An arginine stood out on a helix of the target, bacterial 2,3-bisphosphoglycerate-dependent phosphoglycerate mutase, placing a positive charge among histidines and hydrophobic side chains. A 93-residue minibinder laid its four strands across this surface. All structures and binding outcomes described here were computed rather than measured.

Target sequence: MKTLLIVRHAKSSWEYPVDDKDRPLKLRGIKDAHLVANYISDKIDTPDIIFSSIANRALHTCAIFTRCLEYPFNKISIKENMYDFGGSGLLATIKSCDDEVDTLMVFGHNHAITAVVNTYGSQYFDNVPTSGAVVIQFDTDSWHDINEGKTILNVFPKDLK

Starting binder sequence: MSLNELFEKAINSEGEEQEKNLKKLEKKIKELVEEGKEEEIKKLFKKMNLSEKSSEGFLILKGPPEDGKYYIILNVEKFDGKIFVLFKKIEKE

Co-folded model of the target and the binder:
């Protein structure tokens, strides 16, 4: 049994003259991420490992979630291929996870996230919103062999307000 | 000890010593934010060629060092009356 928790980074700002990878979160994005992270921390066990995109907006969202989950931020893994908007980099990164890991949490970008959850989960989403989290279980012993999984939980900011 | 000195100690130490240095750095950053001295924190980021952020709840960005061997992440967030500070040195793959 493999469990994937997949999170789209929180809402980010375009107001600053910085490169895309450096764009900060909006205040509302920070609030939404805390709301989702607090809710999900009561519903799941601490992940075995966490992967994040190098983008600031993903890392900041990850920092918020790790605090709520009591996961040491210094143990997260940053994966360059997760700075991915299409899905192939995200999927390849998930499939490369060590098979000793049973529960993997990842922080990434749309539309890669929506594509992966619709392809590999059992529930269809028009869009995974910013700060949205989706949990999928796979009946397999290997991350490389993940296939059609079961979507067991989704937590979106609007559903918690 | 100055903010810059605490930062240098944190990036140049490992293990338990780094944990001690990170706690001191975190405490200093929290003090500066509570005193409304965020500009001192911004000066450190500019000196370290890190991205800067506005005065609202924000992340202070990381950047690769010039040699490209690792990333430095320093996150400072003000939310719900609390200040959260995270530091991570990440070896580049």
């Amino acid at each position: 049994m493999k469990t994937l928790l997949i999170v789209r980074h929180a809402k980010s700002s375009w107001e600053y003259p910085v490169d895309d990878k450096d764009r900060p979160l909006k205040l509302r994005g920070i609030k939404d991420a805390h709301l989702v992270a607090n809710y999900i921390s009561d519903k799941i066990d601490t992940p075995d490992i966490i992967f994040s995109s190098i983008a600031n907006r993903a890392l900041h969202t990850c920092a918020i979630f790790t605090r709520c989950l009591e996961y040491p931020f210094n143990k997260i893994s940053i994966k360059e291929n997760m700075y991915d908007f299409g899905g192939s980099g995200l999927l390849a990164t998930i499939k490369s996870c060590d098979d000793e890991v049973d529960t993997l949490m990842v922080f990434g970008h749309n539309h890669a996230i929506t594509a992966v959850v619709n392809t590999y989960g059992s529930q269809y989403f028009d869009n995974v919103p910013t700060s949205g989290a989706v949990v999928i279980q796979f009946d397999t012993d290997s991350w490389h062999d993940i296939n059609e999984g079961k979507t067991i939980l989704n937590v979106f900011p609007k559903d918690l307000k | 000890m100055s903010l810059n000195e605490l930062f240098e100690k944190a990036i140049n130490s490992e293990g338990e010593e780094q944990e001690k240095n990170l706690k001191k750095l975190e405490k200093k950053i929290k003090e500066l934010v509570e005193e409304g001295k965020e500009e001192e924190i911004k000066k450190l980021f500019k000196k370290m060629n890190l991205s800067e952020k506005s005065s609202e709840g924000f992340l202070i960005l990381k950047g690769p060092p010039e040699d490209g061997k690792y990333y430095i992440i320093l996150n400072v967030e003000k939310f719900d009356g609390k200040i959260f500070v995270l530091f991570k040195k990440i070896e580049k793959e």

Each candidate was made by editing the template, meaning the best binder so far, and was then compared with it. The starting binder served as the first template.

With leucine 86 changed to aspartate, predicted binding was enhanced. The leucine, on the binder's fourth strand, had rested against target Phe73. Aspartate kept that contact, reached target Ala63 and formed a salt bridge with target Arg67, so charge pairing may have helped in this setting. The candidate became the template.

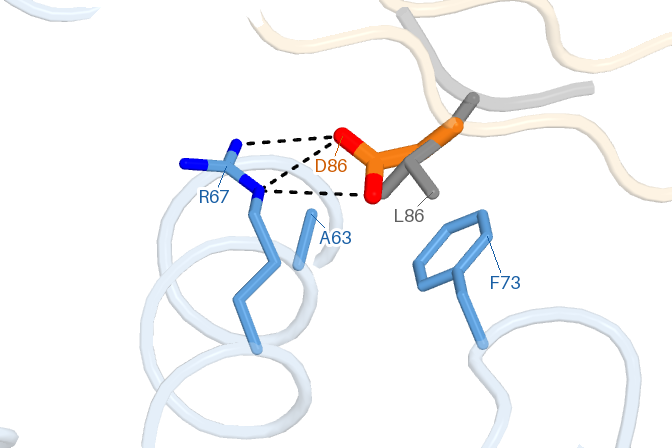
Leucine 86 to aspartate beside target Ala63, Arg67 and Phe73, with the old side chain gray, the new one orange and target residues blue. Here and below, any dashes link polar atoms that lie close in one sampled model; the text follows the consensus of the predictions, so the two can differ.

Glutamate 56 to leucine, together with isoleucine 90 to threonine, matched the template in predicted binding. Binder loop position 56 let go of target Leu27, and threonine only grazed target Ile78, where isoleucine had packed. New contacts, including a hydrogen bond from binder Tyr71 to target Glu80, may have compensated. Neither edit was kept.

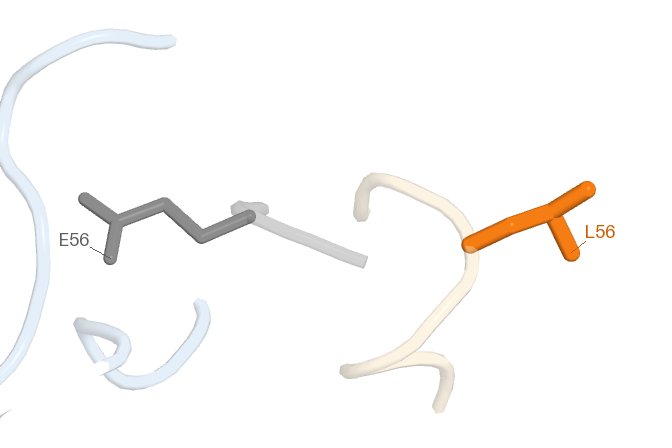
Glutamate 56 to leucine, with the old binder overlaid on the new pose and no target residue near enough to draw.

Glutamate 77 to phenylalanine was evaluated next, and the result was a far looser predicted binder. From the third strand, glutamate had hydrogen-bonded to target His34 and His60 and paired with target Arg67. A phenyl ring could supply neither those bonds nor the charge, which probably explains why no reliable pose emerged. The template stood.

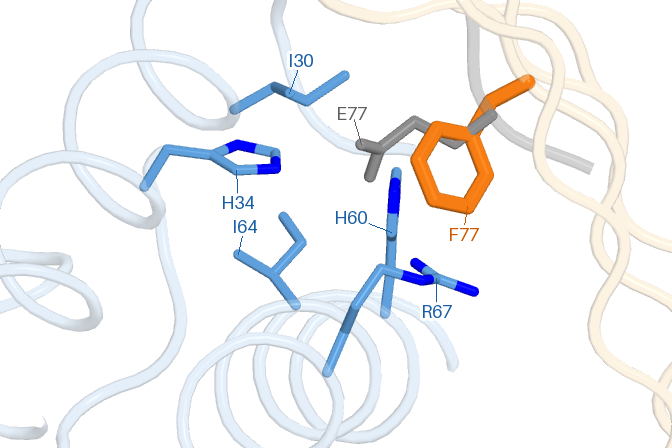
Glutamate 77 to phenylalanine among target Ile30, His34, His60, Ile64 and Arg67.

When the binder took on lysine 62 to isoleucine, the modelled result was essentially no change in binding. This second-strand lysine had bonded to the backbone of target Lys21 and formed a salt bridge with target Asp22, whereas isoleucine found no lasting partner. Those polar links apparently added little, as is common for flexible side chains. The edit was set aside.

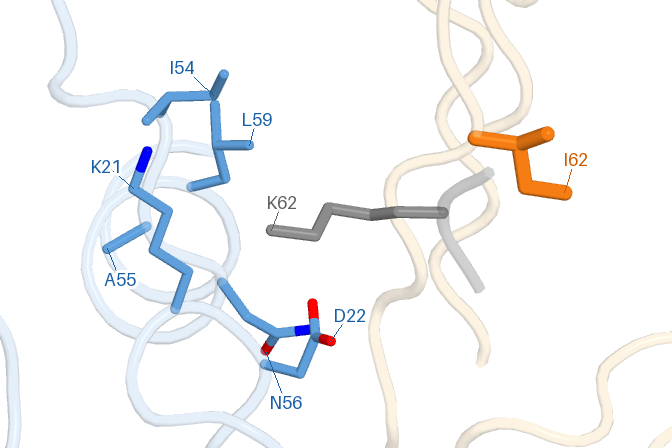
Lysine 62 to isoleucine near target Lys21, Asp22, Ile54 and Asn56.

With phenylalanine 79 changed to alanine, predicted binding was greatly reduced. The third-strand ring had lain against target Ile30, Lys31 and His34. A methyl group presumably left this helical patch uncovered, and the binder could no longer be placed with confidence. Phenylalanine stayed.

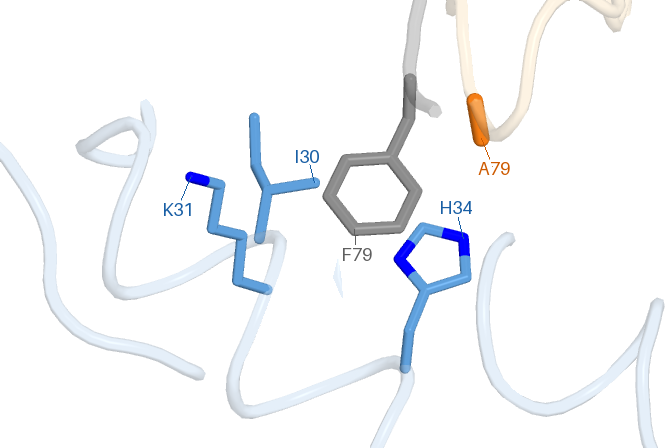
Phenylalanine 79 to alanine opposite target Ile30, Lys31 and His34.

Phenylalanine 79 to isoleucine fell far below the template in predicted binding. Again the complex was too uncertain to show new contacts. Hydrophobic character alone seemed insufficient, perhaps because a short, branched chain lacked the ring's reach and flat face against target His34. The edit was discarded.

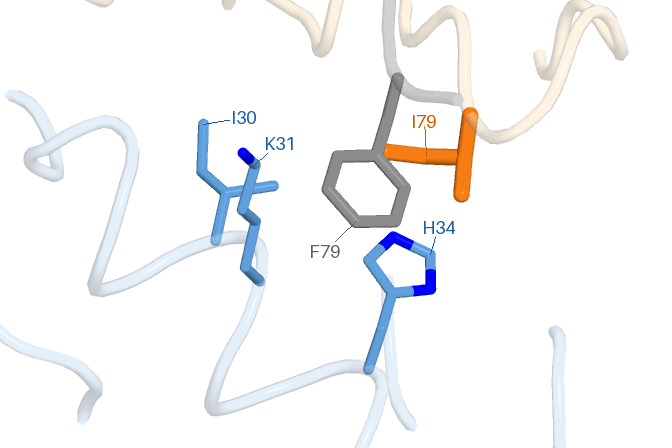
Phenylalanine 79 to isoleucine opposite target Ile30, Lys31 and His34.

The edit under evaluation was isoleucine 60 to serine, and the candidate was predicted to bind about as tightly as the template. On the second strand, packing against target Asn56 and His60 gave way to a hydrogen bond with that asparagine. The exchange appeared roughly even, and the template was unchanged.

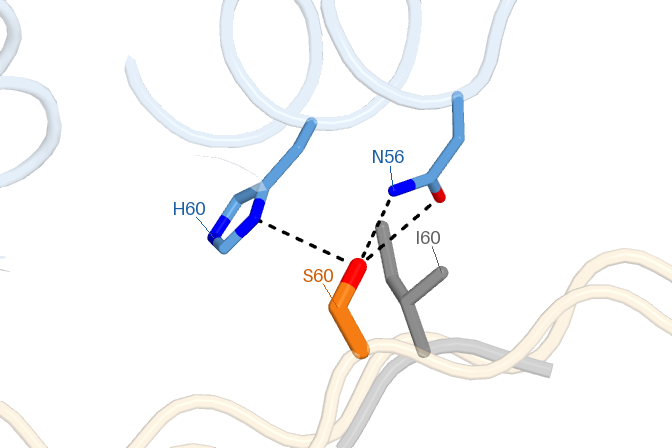
Isoleucine 60 to serine beside target Asn56 and His60.

When the binder took on asparagine 75 to threonine and aspartate 86 to valine, the computed result was a large loss of binding. The asparagine had only brushed the target, while the aspartate had met target Ala63 and Phe73 and paired with target Arg67. No dependable pose remained, and the loss could not be assigned to either edit alone. Both were dropped.

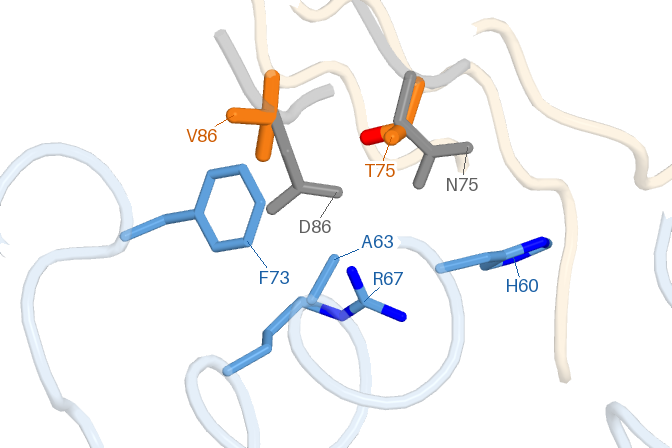
Asparagine 75 to threonine and aspartate 86 to valine near target His60, Ala63, Arg67 and Phe73.

With glutamate 77 changed to glutamine, expected binding dropped sharply. Glutamine has nearly the same shape and can still form hydrogen bonds, yet it yielded no trustworthy complex. This pointed to the negative charge as important between target His34, His60 and Arg67. Glutamate was retained.

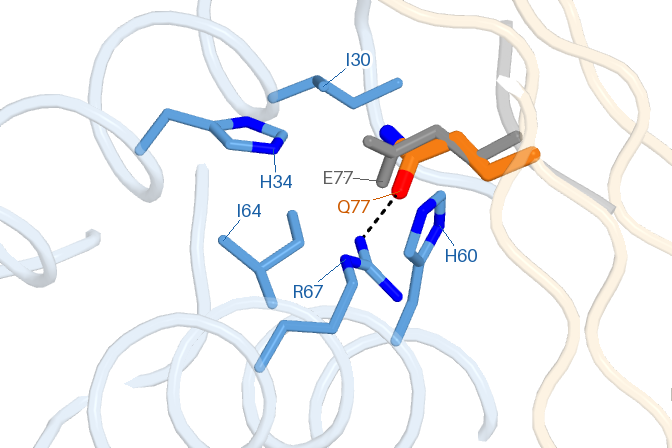
Glutamate 77 to glutamine among target His34, His60 and Arg67.

Lysine 53 to serine outperformed the template in predicted binding. The first-strand lysine had made no persistent contact, but serine settled against target Asp22 and hydrogen-bonded to its backbone and to target Asn56. Binder Lys62 also gained a bond to that asparagine. A short hydroxyl side chain seemed to suit this polar corner, and the edit was carried forward.

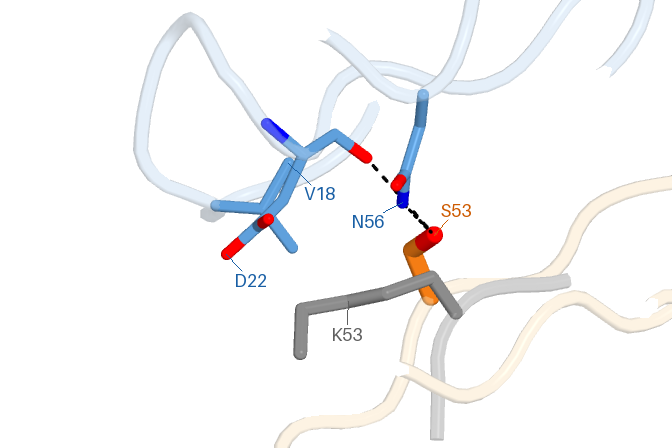
Lysine 53 to serine near target Val18, Asp22 and Asn56.

Glutamate 77 to aspartate came under evaluation and gave a looser predicted binder than the template. Aspartate preserved the salt bridge to target Arg67 and the bond to target His60, but lost the bond to target His34 and the packing on target Ile64. Being one methylene shorter, it apparently could not span the whole group. The edit was rejected.

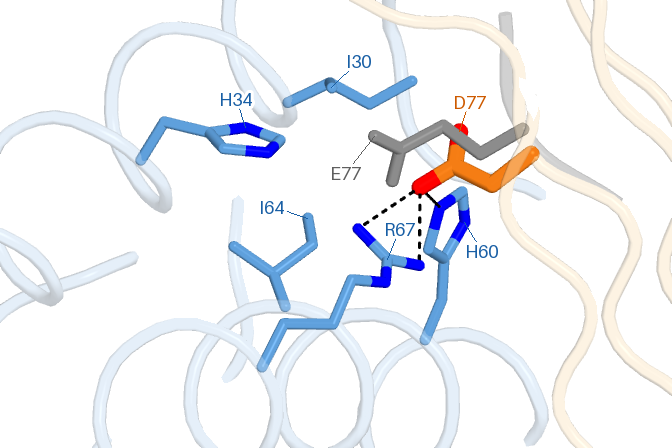
Glutamate 77 to aspartate among target His34, His60, Ile64 and Arg67.

When the binder took on serine 54 to arginine, modelled binding stayed about the same. Both side chains merely skimmed target Tyr16 and Pro24, suggesting that size and charge mattered little at this edge of the interface. The template kept its serine.

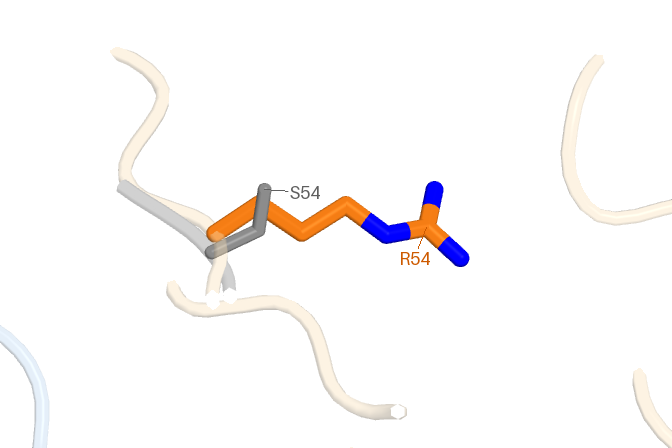
Serine 54 to arginine, with no target residue near enough to draw.

With phenylalanine 79 changed to glutamine, predicted binding was reduced. A hydrogen bond to target His34 replaced the ring's broad packing. The pose shifted, and binder Ser53 lost its bonds to target Asp22 and Asn56. Reaching the histidine may have softened the loss relative to alanine and isoleucine, but phenylalanine remained in the template.

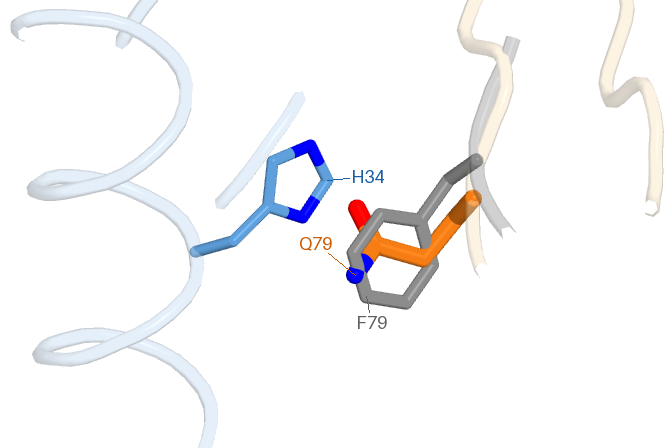
Phenylalanine 79 to glutamine beside target His34, with the old binder overlaid on the new pose.

Phenylalanine 87 to glutamate trailed the template by a wide margin in predicted binding. Both residues only grazed target Phe73 and Asn74, so direct contacts did not explain the result. Because neighbouring side chains on a strand point in opposite directions, the ring may have supported the binder's own core, where a charge would be costly. The edit was discarded.

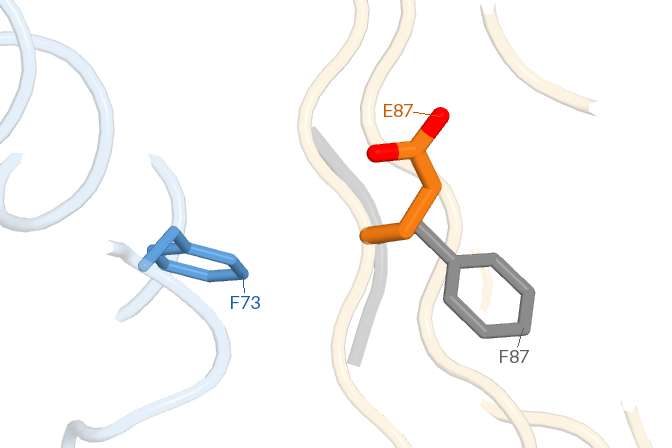
Phenylalanine 87 to glutamate near target Phe73.

Phenylalanine 58 to serine and phenylalanine 84 to isoleucine were evaluated together, and the candidate was predicted to bind more loosely. Serine gave up the second-strand ring's packing on target Ile30, while isoleucine still leaned on target Arg67. The lost packing was a plausible cause, although neither edit was tested alone. The template kept both rings.

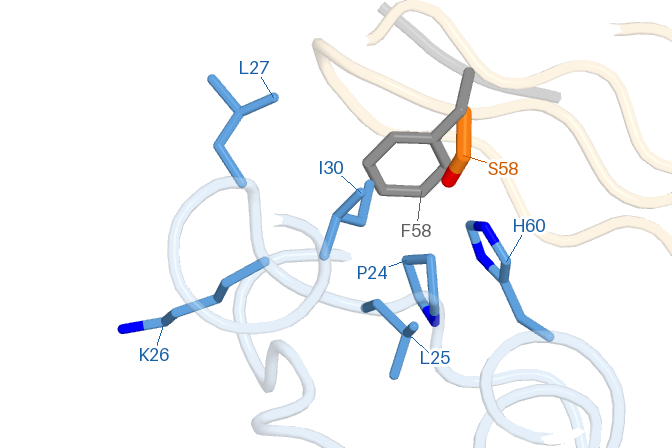
Phenylalanine 58 to serine near target Pro24, Leu25, Ile30 and His60.

When the binder took on lysine 88 to glycine, the computed result was an improvement in binding. The lysine had packed along target Phe73, Asn74, Ile76 and Ile78 and bonded to the backbone there, whereas glycine hardly touched the target. These local losses did not explain the gain. Removing bulk may have let the sheet settle differently, since binder Tyr71 now met target Ile78 and bonded to target Glu80. The candidate became the template.

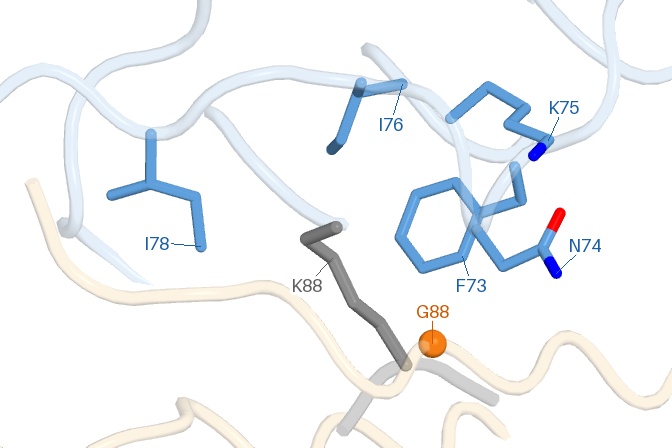
Lysine 88 to glycine beside target Phe73, Asn74, Ile76 and Ile78.

With aspartate 86 changed to isoleucine, predicted binding was maintained. Isoleucine kept the packing on target Ala63 and Phe73 but lost the salt bridge to target Arg67, while contacts appeared elsewhere, including binder Ile90 against target Phe73. The bridge therefore seemed dispensable in this template, despite aspartate's earlier advantage over leucine. Aspartate stayed.

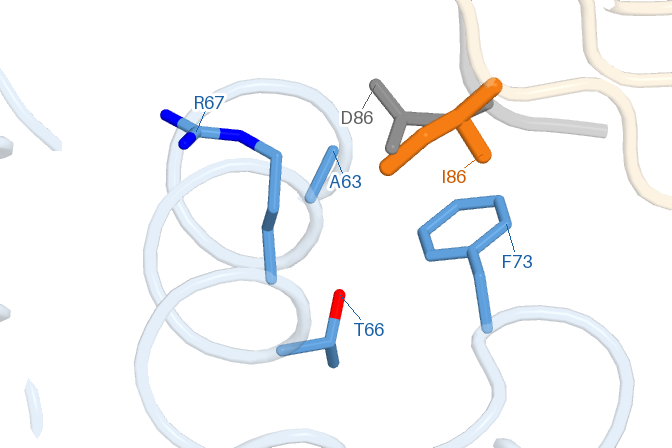
Aspartate 86 to isoleucine among target Ala63, Thr66, Arg67 and Phe73.

Methionine 48 to glutamate, together with asparagine 75 to leucine, surpassed the template in predicted binding. Binder loop position 48 had no lasting target contact before or after. Leucine rested on target His60, as asparagine had, and binder Ile73 regained contact with target Leu59. A more hydrophobic third strand may have suited this helix, but the contacts did not settle which edit helped. Both were kept.

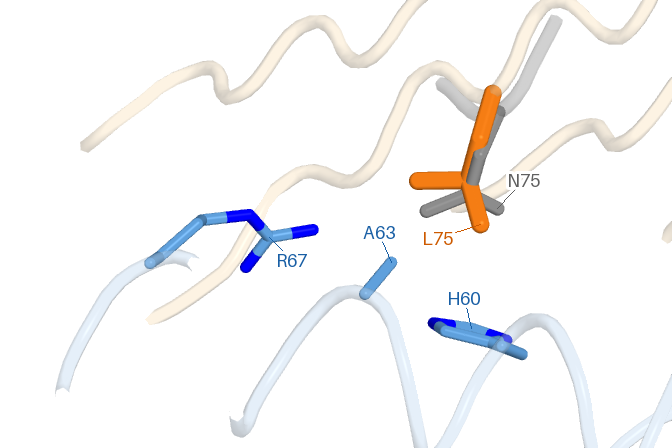
Asparagine 75 to leucine near target His60, Ala63 and Arg67.

This candidate was the best overall, with a confidently modelled interface and far better predicted binding than the starting binder. It carried methionine 48 to glutamate, lysine 53 to serine, asparagine 75 to leucine, leucine 86 to aspartate and lysine 88 to glycine.

Final binder sequence: MSLNELFEKAINSEGEEQEKNLKKLEKKIKELVEEGKEEEIKKLFKKENLSESSSEGFLILKGPPEDGKYYIILLVEKFDGKIFVDFGKIEKE

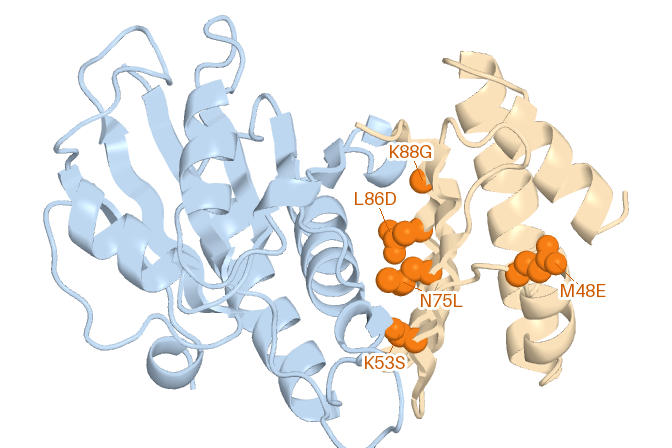
The whole final complex, with the target pale blue, the binder pale orange and side chains that differ from the start as orange spheres.

The predictions favored a binder anchored by two third-strand residues. Position 77 needed glutamate, apparently for both its charge toward target Arg67 and its reach to target His34 and His60. Position 79 did best with a phenylalanine ring across target Ile30, Lys31 and His34. Around these anchors, the models preferred a small hydrogen-bonding serine at binder position 53, facing target Asp22 and Asn56, and glycine over lysine at position 88. Binder position 86 accepted aspartate or isoleucine against target Ala63 and Phe73, while binder Leu75 was supported only in company with Glu48. Binder positions 54, 60 and 62 tolerated the edits tried.

The predictions argued against neutralizing or shortening binder Glu77, replacing the ring of binder Phe79, or putting glutamate in place of binder Phe87, even though that residue scarcely met the target. They also disfavored two pairings in the binder: threonine 75 with valine 86, and serine 58 with isoleucine 84.